The target is the C-type lectin domain of mouse macrophage mannose receptor 1.

Target sequence: HGFYCYLIGSTLSTFTDANHTCTNEKAYLTTVEDRYEQAFLTSLVGLRPEKYFWTGLSDVQNKGTFRWTVDEQVQFTHWNADMPGRKAGCVAMKTGVAGGLWDVLSCEEKAKFVCK

Starting minibinder sequence: MERIRITPRDQRLAGEVALKYMALKRAGRNTRAARRALKREYERREPSDFMQIFLDVVERGEKEDAIEVKARRARAQ

Here is the predicted structure of the unmutated complex.
Amino acid sequence: HGFYCYLIGSTLSTFTDANHTCTNEKAYLTTVEDRYEQAFLTSLVGLRPEKYFWTGLSDVQNKGTFRWTVDEQVQFTHWNADMPGRKAGCVAMKTGVAGGLWDVLSCEEKAKFVCK
Amino acid sequence: MERIRITPRDQRLAGEVALKYMALKRAGRNTRAARRALKREYERREPSDFMQIFLDVVERGEKEDAIEVKARRARAQ
Repeated sequence: HGFYCYLIGSTLSTFTDANHTCTNEKAYLTTVEDRYEQAFLTSLVGLRPEKYFWTGLSDVQNKGTFRWTVDEQVQFTHWNADMPGRKAGCVAMKTGVAGGLWDVLSCEEKAKFVCK
Repeated sequence: MERIRITPRDQRLAGEVALKYMALKRAGRNTRAARRALKREYERREPSDFMQIFLDVVERGEKEDAIEVKARRARAQ
């Protein structure tokens, strides 16, 4: 019942700026709950020319422990090869041949983003 | 900022189609005929306007920004 609303941010932003943009729209950087939502998001971002789209996942509050910006359990992951490994940072979906797989990037990197 | 409003039913169906499309690509079977067959399978399920646009984009197999291009055109109308 109801609708999901996704917003796709068109301005290249750091993780923090992307998060602020989402909250100003009364949304949040997207979570990914299951393989169907991931596949849907992959189709949205993977067909765009930009290389990365931010999610709400990061370990900024506790290095080595990735959590969403919102109080939701991390029950589904879609890590790219060798990710997260020993990397700390913020998590974006990688487009192109990666097909929406998740990379850990510096939170200061500028990327487009998805709000939910 | 682009806004995409989608029902849970359509999100699930779009996810299913996306998974099948990716399976075609992995198997080396991403032909126009195969994409058309995939589209027809879901057209029999009385697709919403959103799903019809999504299926049309999948059939065309246009590059990474095909869905965004369709969304931009729909917004401009």

All structures here were predicted, and every binding outcome was computed from them rather than measured.

## Design 1: Arginine 5 to glutamate

With binder arginine 5 changed to glutamate, predicted binding paralleled that of the starting sequence, which remained the working design. Arg5, on the binder's strand, had packed against target Phe3 and Cys5. Glutamate only grazed that patch, but binder Arg3 picked up contact with Cys5, which may have compensated.

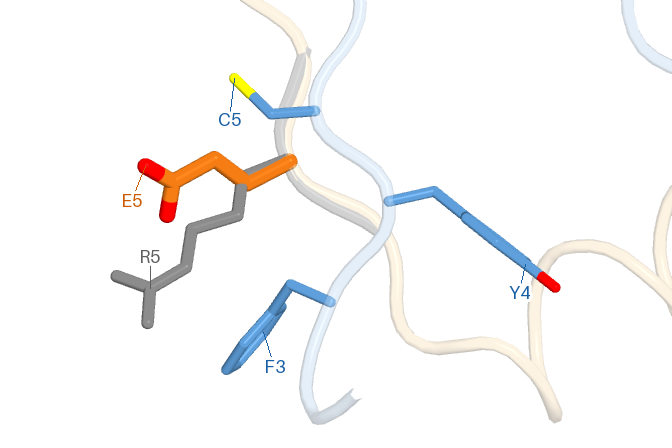
Arginine 5 to glutamate, with the old side chain in gray, the new one in orange and target Phe3, Tyr4 and Cys5 in blue. Only one of the repeated predictions is pictured each time, with dashes for its possible hydrogen bonds; the text goes by what most predictions agree on, which may be fewer bonds.

## Design 2: Arginines 5 and 72 to glutamate

Binder arginines 5 and 72 were both changed to glutamate, and the verdict was a predicted loss. Glu5 touched target Cys5. In the fourth helix, Arg72 had sat near the like charge of target Lys112, whereas Glu72 made no lasting contact. Since Glu5 alone was neutral, the loss pointed to Glu72 in this background, although the contacts did not explain it.

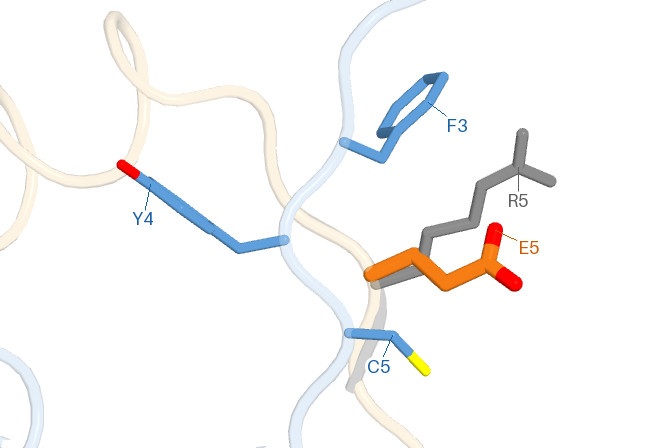
Arginine 5 to glutamate, beside target Phe3, Tyr4 and Cys5.

## Design 3: Isoleucine 6 to valine

Calculations indicated that changing binder isoleucine 6 to valine disfavored complex formation. Ile6, on the strand, had formed a backbone hydrogen bond with target Tyr4 and nestled against Tyr4, Tyr6 and Phe40. The variant could not be placed reliably. Valine is one carbon smaller and may have underfilled this aromatic cluster.

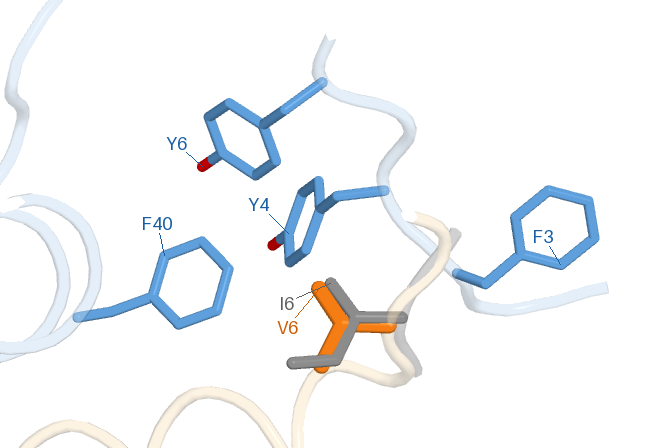
Isoleucine 6 to valine, among target Phe3, Tyr4, Tyr6 and Phe40.

## Design 4: Threonine 7 to tryptophan

The binder with threonine 7 changed to tryptophan underperformed the working design in predicted binding. Thr7, in the loop after the strand, had rested on target Phe3. With tryptophan, no dependable arrangement emerged, suggesting that the bulky ring was hard to accommodate there.

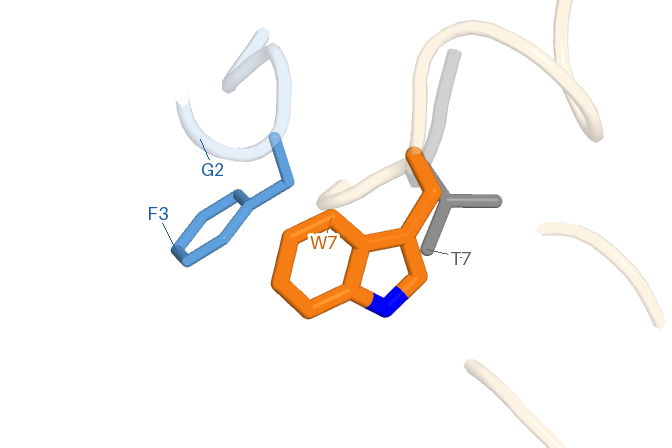
Threonine 7 to tryptophan, near target Gly2 and Phe3.

## Design 5: Arginine 12 to glutamine, glutamate 64 to valine

Binder arginine 12 to glutamine and glutamate 64 to valine together gave a predicted loss. Arg12, in the first helix, had packed against and hydrogen-bonded to target Tyr36, while Glu64, in the fourth, had touched target Leu47. The variant's placement was uncertain. Either shorter side chain could have lost its contact, and their effects could not be separated.

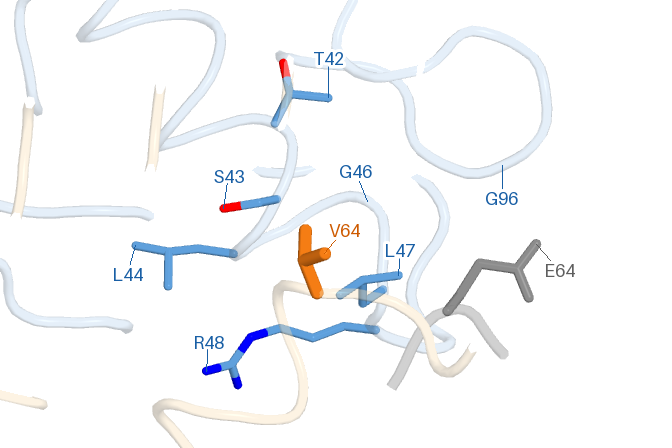
Glutamate 64 to valine, with the variant laid onto the earlier design's pose near target Ser43, Leu44, Leu47 and Arg48.

## Design 6: Glutamate 62 to isoleucine

Changing binder glutamate 62 to isoleucine was computed to be neutral toward complex formation. This loop residue had only brushed target Leu47, and isoleucine found no consistent partner, so little seemed to depend on its charge. The mutation was not kept.

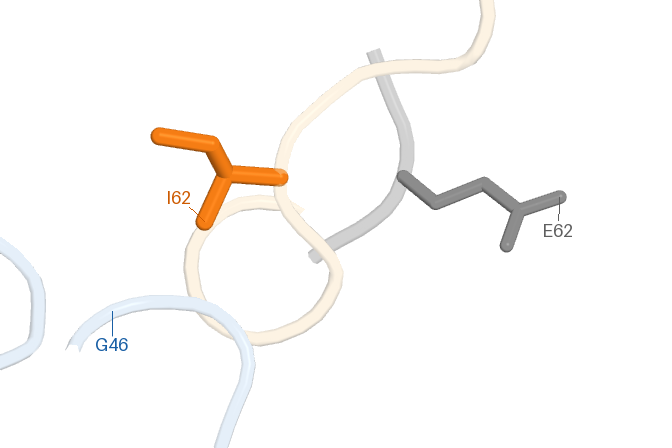
Glutamate 62 to isoleucine near target Gly46, with the old binder laid onto the new pose.

## Design 7: Isoleucine 4 and arginine 5 to tyrosine

With binder isoleucine 4 and arginine 5 both changed to tyrosine, modelled binding fell short of the working design's. Binder Tyr4 kept the backbone hydrogen bond to target Tyr6 and the packing against Ile8 and Leu44, and added a hydrogen bond to target Arg48. Binder Tyr5 retained target Cys5 but lost Phe3, while binder Arg3 gained a salt bridge to target Glu25. Extra polar contacts thus did not ensure a better design, though neither mutation could be blamed individually.

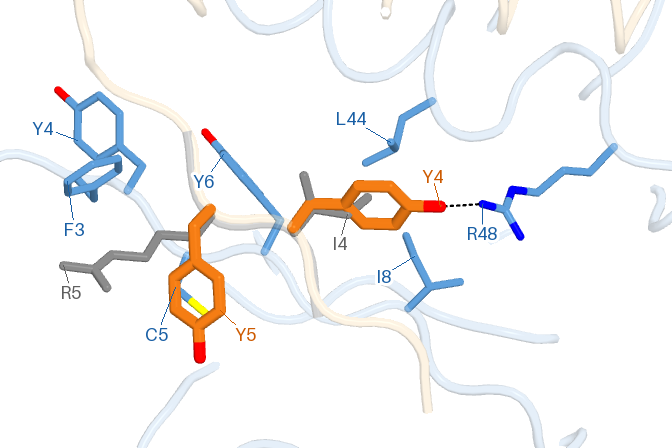
Isoleucine 4 and arginine 5 to tyrosine, with target Phe3, Cys5, Tyr6, Ile8, Leu44 and Arg48.

## Design 8: Arginine 5 to phenylalanine

For binder arginine 5 to phenylalanine, the computed verdict was a loss. Like tyrosine, phenylalanine kept target Cys5 and gave up Phe3. Binder Arg3 again paired with target Glu25, and binder Gln11 gained packing against target Tyr6. Glutamate had loosened the Phe3 contact without penalty, so the trouble may have been a rigid aromatic ring at this strand position.

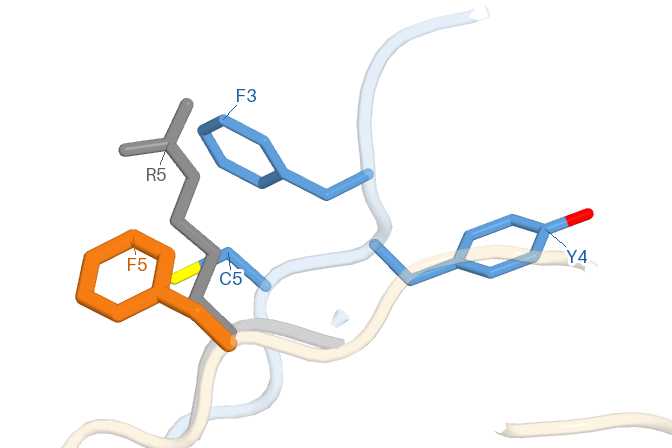
Arginine 5 to phenylalanine, beside target Phe3, Tyr4 and Cys5.

## Design 9: Arginine 5 to glutamate, alanine 34 to glycine

Calculations indicated that binder arginine 5 to glutamate with alanine 34 to glycine favored complex formation, and both entered the working design. Position 5 kept target Cys5 but lost Phe3, and binder Arg3 also reached Cys5. Position 34, in the second helix, had no persistent target contact before or after. Because Glu5 alone was neutral, the gain presumably came from Gly34 or the combination, for reasons the contacts did not reveal.

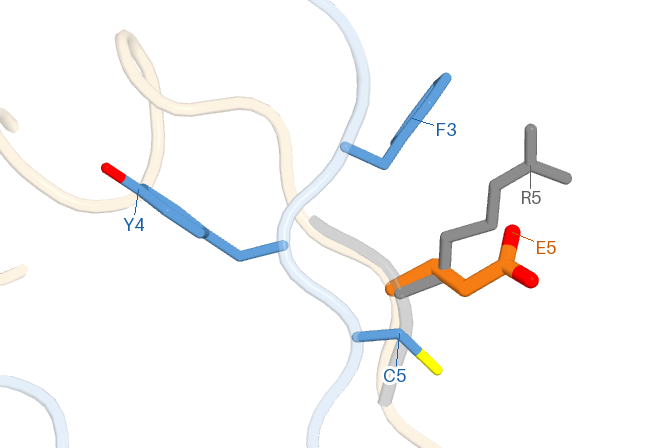
Arginine 5 to glutamate, with target Phe3, Tyr4 and Cys5.

## Design 10: Glycine 15 to proline

The binder with glycine 15 changed to proline greatly underperformed the working design in predicted binding. Gly15 had lain in the first helix, just skimming target Tyr36, Ala39 and Phe40. The variant had no convincing placement. Proline adds bulk and lacks the amide hydrogen needed within a helix, so it may have crowded the target or distorted the binder.

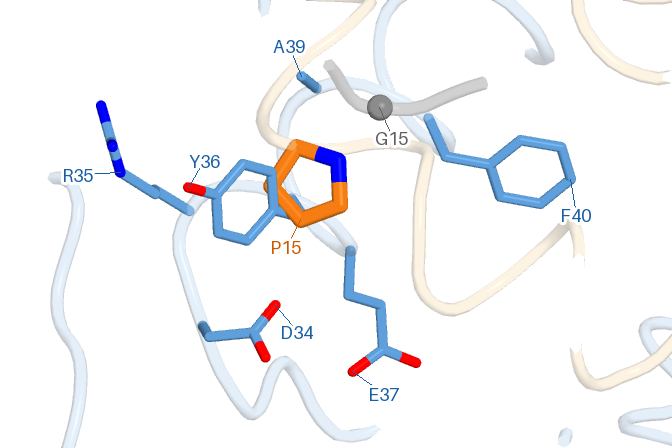
Glycine 15 to proline, with the variant laid onto the earlier design's pose near target Tyr36, Ala39 and Phe40.

## Design 11: Lysine 63 to aspartate

Binder lysine 63 to aspartate returned a large predicted loss. Neither side chain held a contact with the target from this loop, so the contacts offered no explanation. Reversing the charge and shortening the side chain might have disturbed the turn into the fourth helix.

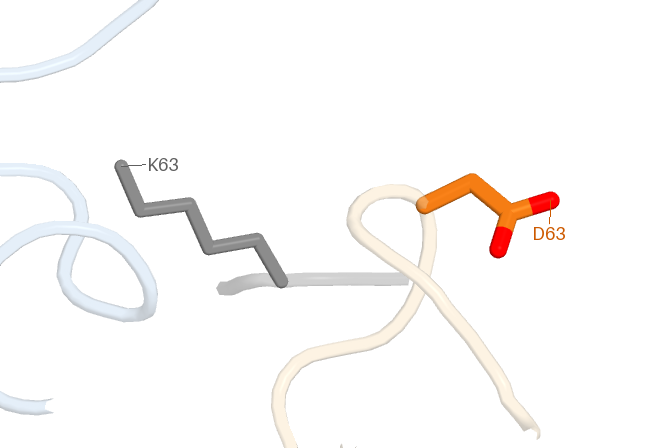
Lysine 63 to aspartate, with the old binder laid onto the new pose and no target residue close enough to draw.

## Design 12: Leucine 19 to lysine, phenylalanine 50 to serine

Binder leucine 19 to lysine with phenylalanine 50 to serine was calculated to disfavor complex formation strongly. Leu19, in the first helix, had lain against target Arg35, Tyr36 and Ala39, while Phe50, in the third, had lightly touched target Phe40. No reliable complex emerged. Replacing two hydrophobic residues with polar ones could have harmed the interface or the binder's own core, and neither mutation was tried alone.

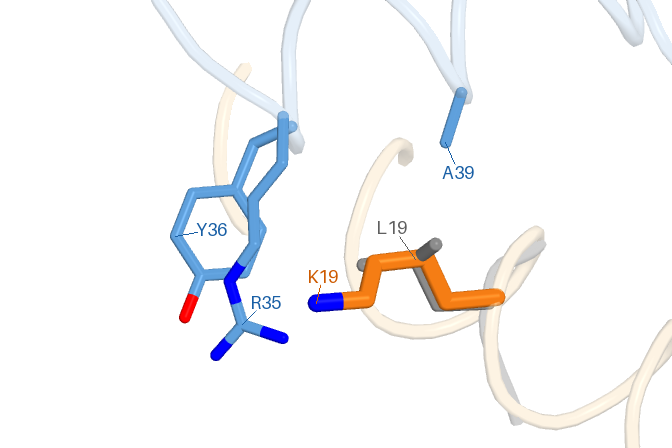
Leucine 19 to lysine, with the variant laid onto the earlier design's pose beside target Arg35, Tyr36 and Ala39.

## Design 13: Glutamate 16 to asparagine

With binder glutamate 16 changed to asparagine, predicted binding fell far below the working design's. Both residues leaned on target Tyr36 from the first helix, leaving the drop unexplained by contacts. The lost charge or asparagine's weaker tendency to form helices may have mattered.

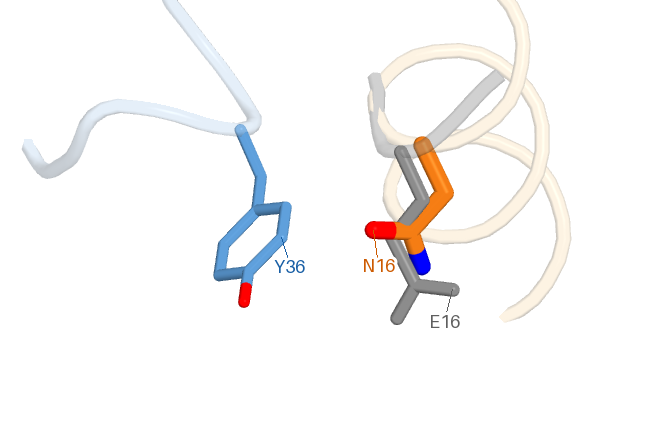
Glutamate 16 to asparagine, beside target Tyr36.

## Design 14: Glutamine 11 to glutamate, glycine 15 to alanine

Binder glutamine 11 to glutamate and glycine 15 to alanine were assessed together, and the verdict was a large predicted loss. Gln11, in the first helix, had hydrogen-bonded to target Tyr6 and packed against Tyr4, Glu37 and Phe40. The variant's position on the target was unresolved. A negative charge beside target Glu37, or an added methyl group where binder Gly15 approached the target helix, could each have been responsible.

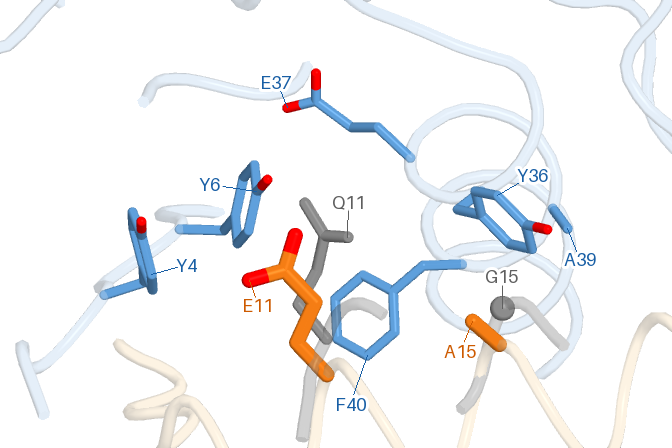
Glutamine 11 to glutamate and glycine 15 to alanine, with target Tyr4, Tyr6, Tyr36, Glu37, Ala39 and Phe40.

## Design 15: Lysine 70 to leucine

Calculations indicated that binder lysine 70 to leucine favored complex formation, and it joined the working design. Lys70, in the fourth helix, had made no stable target contact, and leucine only grazed target Leu44. Elsewhere, binder Phe54 gained packing against target Phe40, and binder Ile67 against target Ile8 and Leu44, while binder Glu2 lost its salt bridge to target Arg48. Leucine may have helped the neighboring hydrophobic residues settle onto the target.

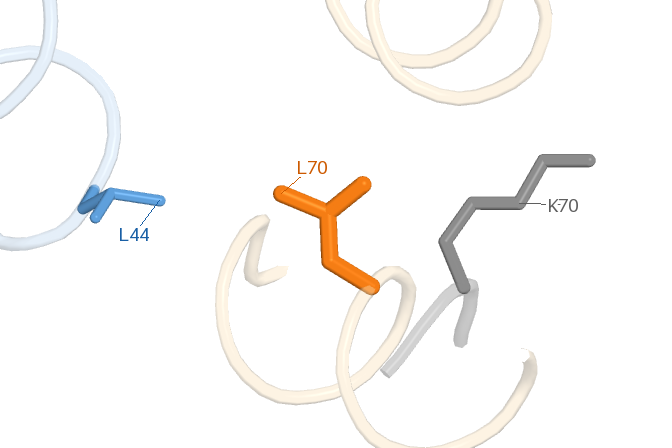
Lysine 70 to leucine near target Leu44, with the old binder laid onto the new pose.

## Design 16: Leucine 70 to valine

The binder with leucine 70 changed to valine trailed the working design by a wide margin in modelled binding. The light touch on target Leu44 disappeared, and binder Met1, Ala14 and Met22 lost their packing against target Ile8, Phe40 and Ala39, respectively. The salt bridge from binder Glu2 to target Arg48 returned but did not compensate. Hydrophobicity alone seemed insufficient here, perhaps because valine is shorter and less suited to a helix.

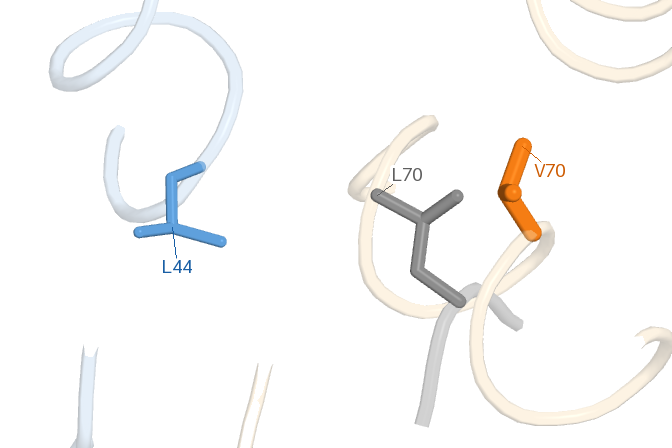
Leucine 70 to valine, near target Leu44.

## Design 17: Arginine 72 to glutamate

Binder arginine 72 to glutamate gave a large predicted gain and was kept. In the working design, Arg72 had no regular target partner, whereas Glu72 formed a salt bridge with target Arg35, and the binder shifted position. Binder Glu2 regained target Arg48, binder Glu5 reached target Phe3, and binder Gln11 hydrogen-bonded to the backbone of target Gly2. Binder Met1, Pro8 and Gln11 gave up packing against target Ile8, Tyr4 and Glu37, respectively.

The new charge pair plausibly supported the shifted arrangement. Yet Glu5 and Glu72 together had fared worse in design 2, so the benefit appeared to depend on Gly34, Leu70 or both.

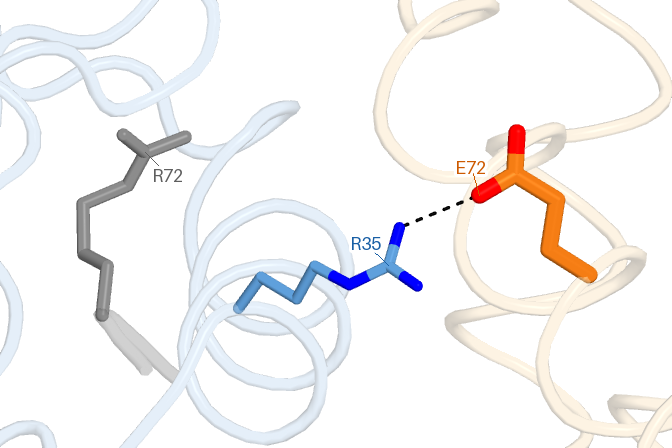
Arginine 72 to glutamate beside target Arg35, with the old binder laid onto the new pose.

## What the predictions favor

Design 17 was the best overall, ranking far above the start in predicted binding. It carried arginine 5 to glutamate, alanine 34 to glycine, lysine 70 to leucine and arginine 72 to glutamate, and its interface was modelled with confidence.

Final sequence: MERIEITPRDQRLAGEVALKYMALKRAGRNTRAGRRALKREYERREPSDFMQIFLDVVERGEKEDAIEVLAERARAQ

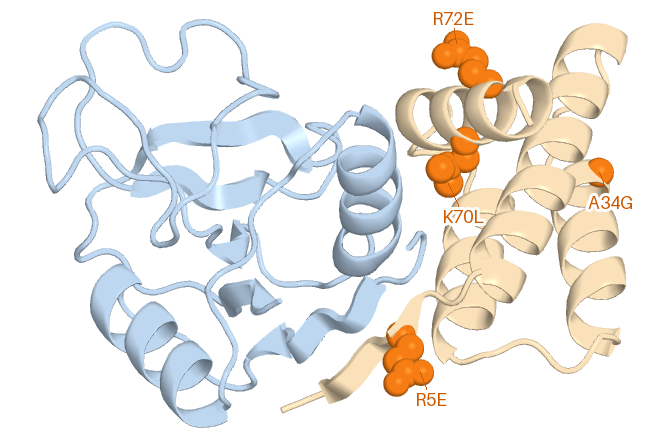
The whole final complex, with the target in pale blue, the binder in pale orange and the side chains that differ from the start as orange spheres.

The predictions favored a binder strand whose Glu2, Ile4 and Ile6 paired through the backbone with target Ile8, Tyr6 and Tyr4. Along this stretch of the binder, they preferred isoleucine at 6 against the target's aromatic cluster and a small residue such as threonine at 7, and accepted glutamate or arginine at 5. Just beyond it, the uncharged binder Gln11 lay against target Tyr4 and Phe40.

They also favored hydrophobic cover for the target helix and adjoining loop. In the final complex, binder Phe50, Ile53, Phe54 and Val57 covered target Phe40, Ser43, Leu44 and Leu47. Binder Ala66, Val69, Leu70 and Arg73 lay along the target from Arg35 to Thr42, largely replacing the first helix, and binder Lys63 hydrogen-bonded to the backbone of target Gly96. Most of these positions were never varied. The clearest support was for leucine at 70 and, with Gly34 and Leu70 present, glutamate at 72 facing target Arg35.

The predictions disfavored binders with aromatic rings at 5, tryptophan at 7, valine at 6 or 70, proline at 15, asparagine at 16 or aspartate at 63. The paired mutations at 12 and 64, 19 and 50, and 11 and 15 were also disfavored, though only tested as pairs.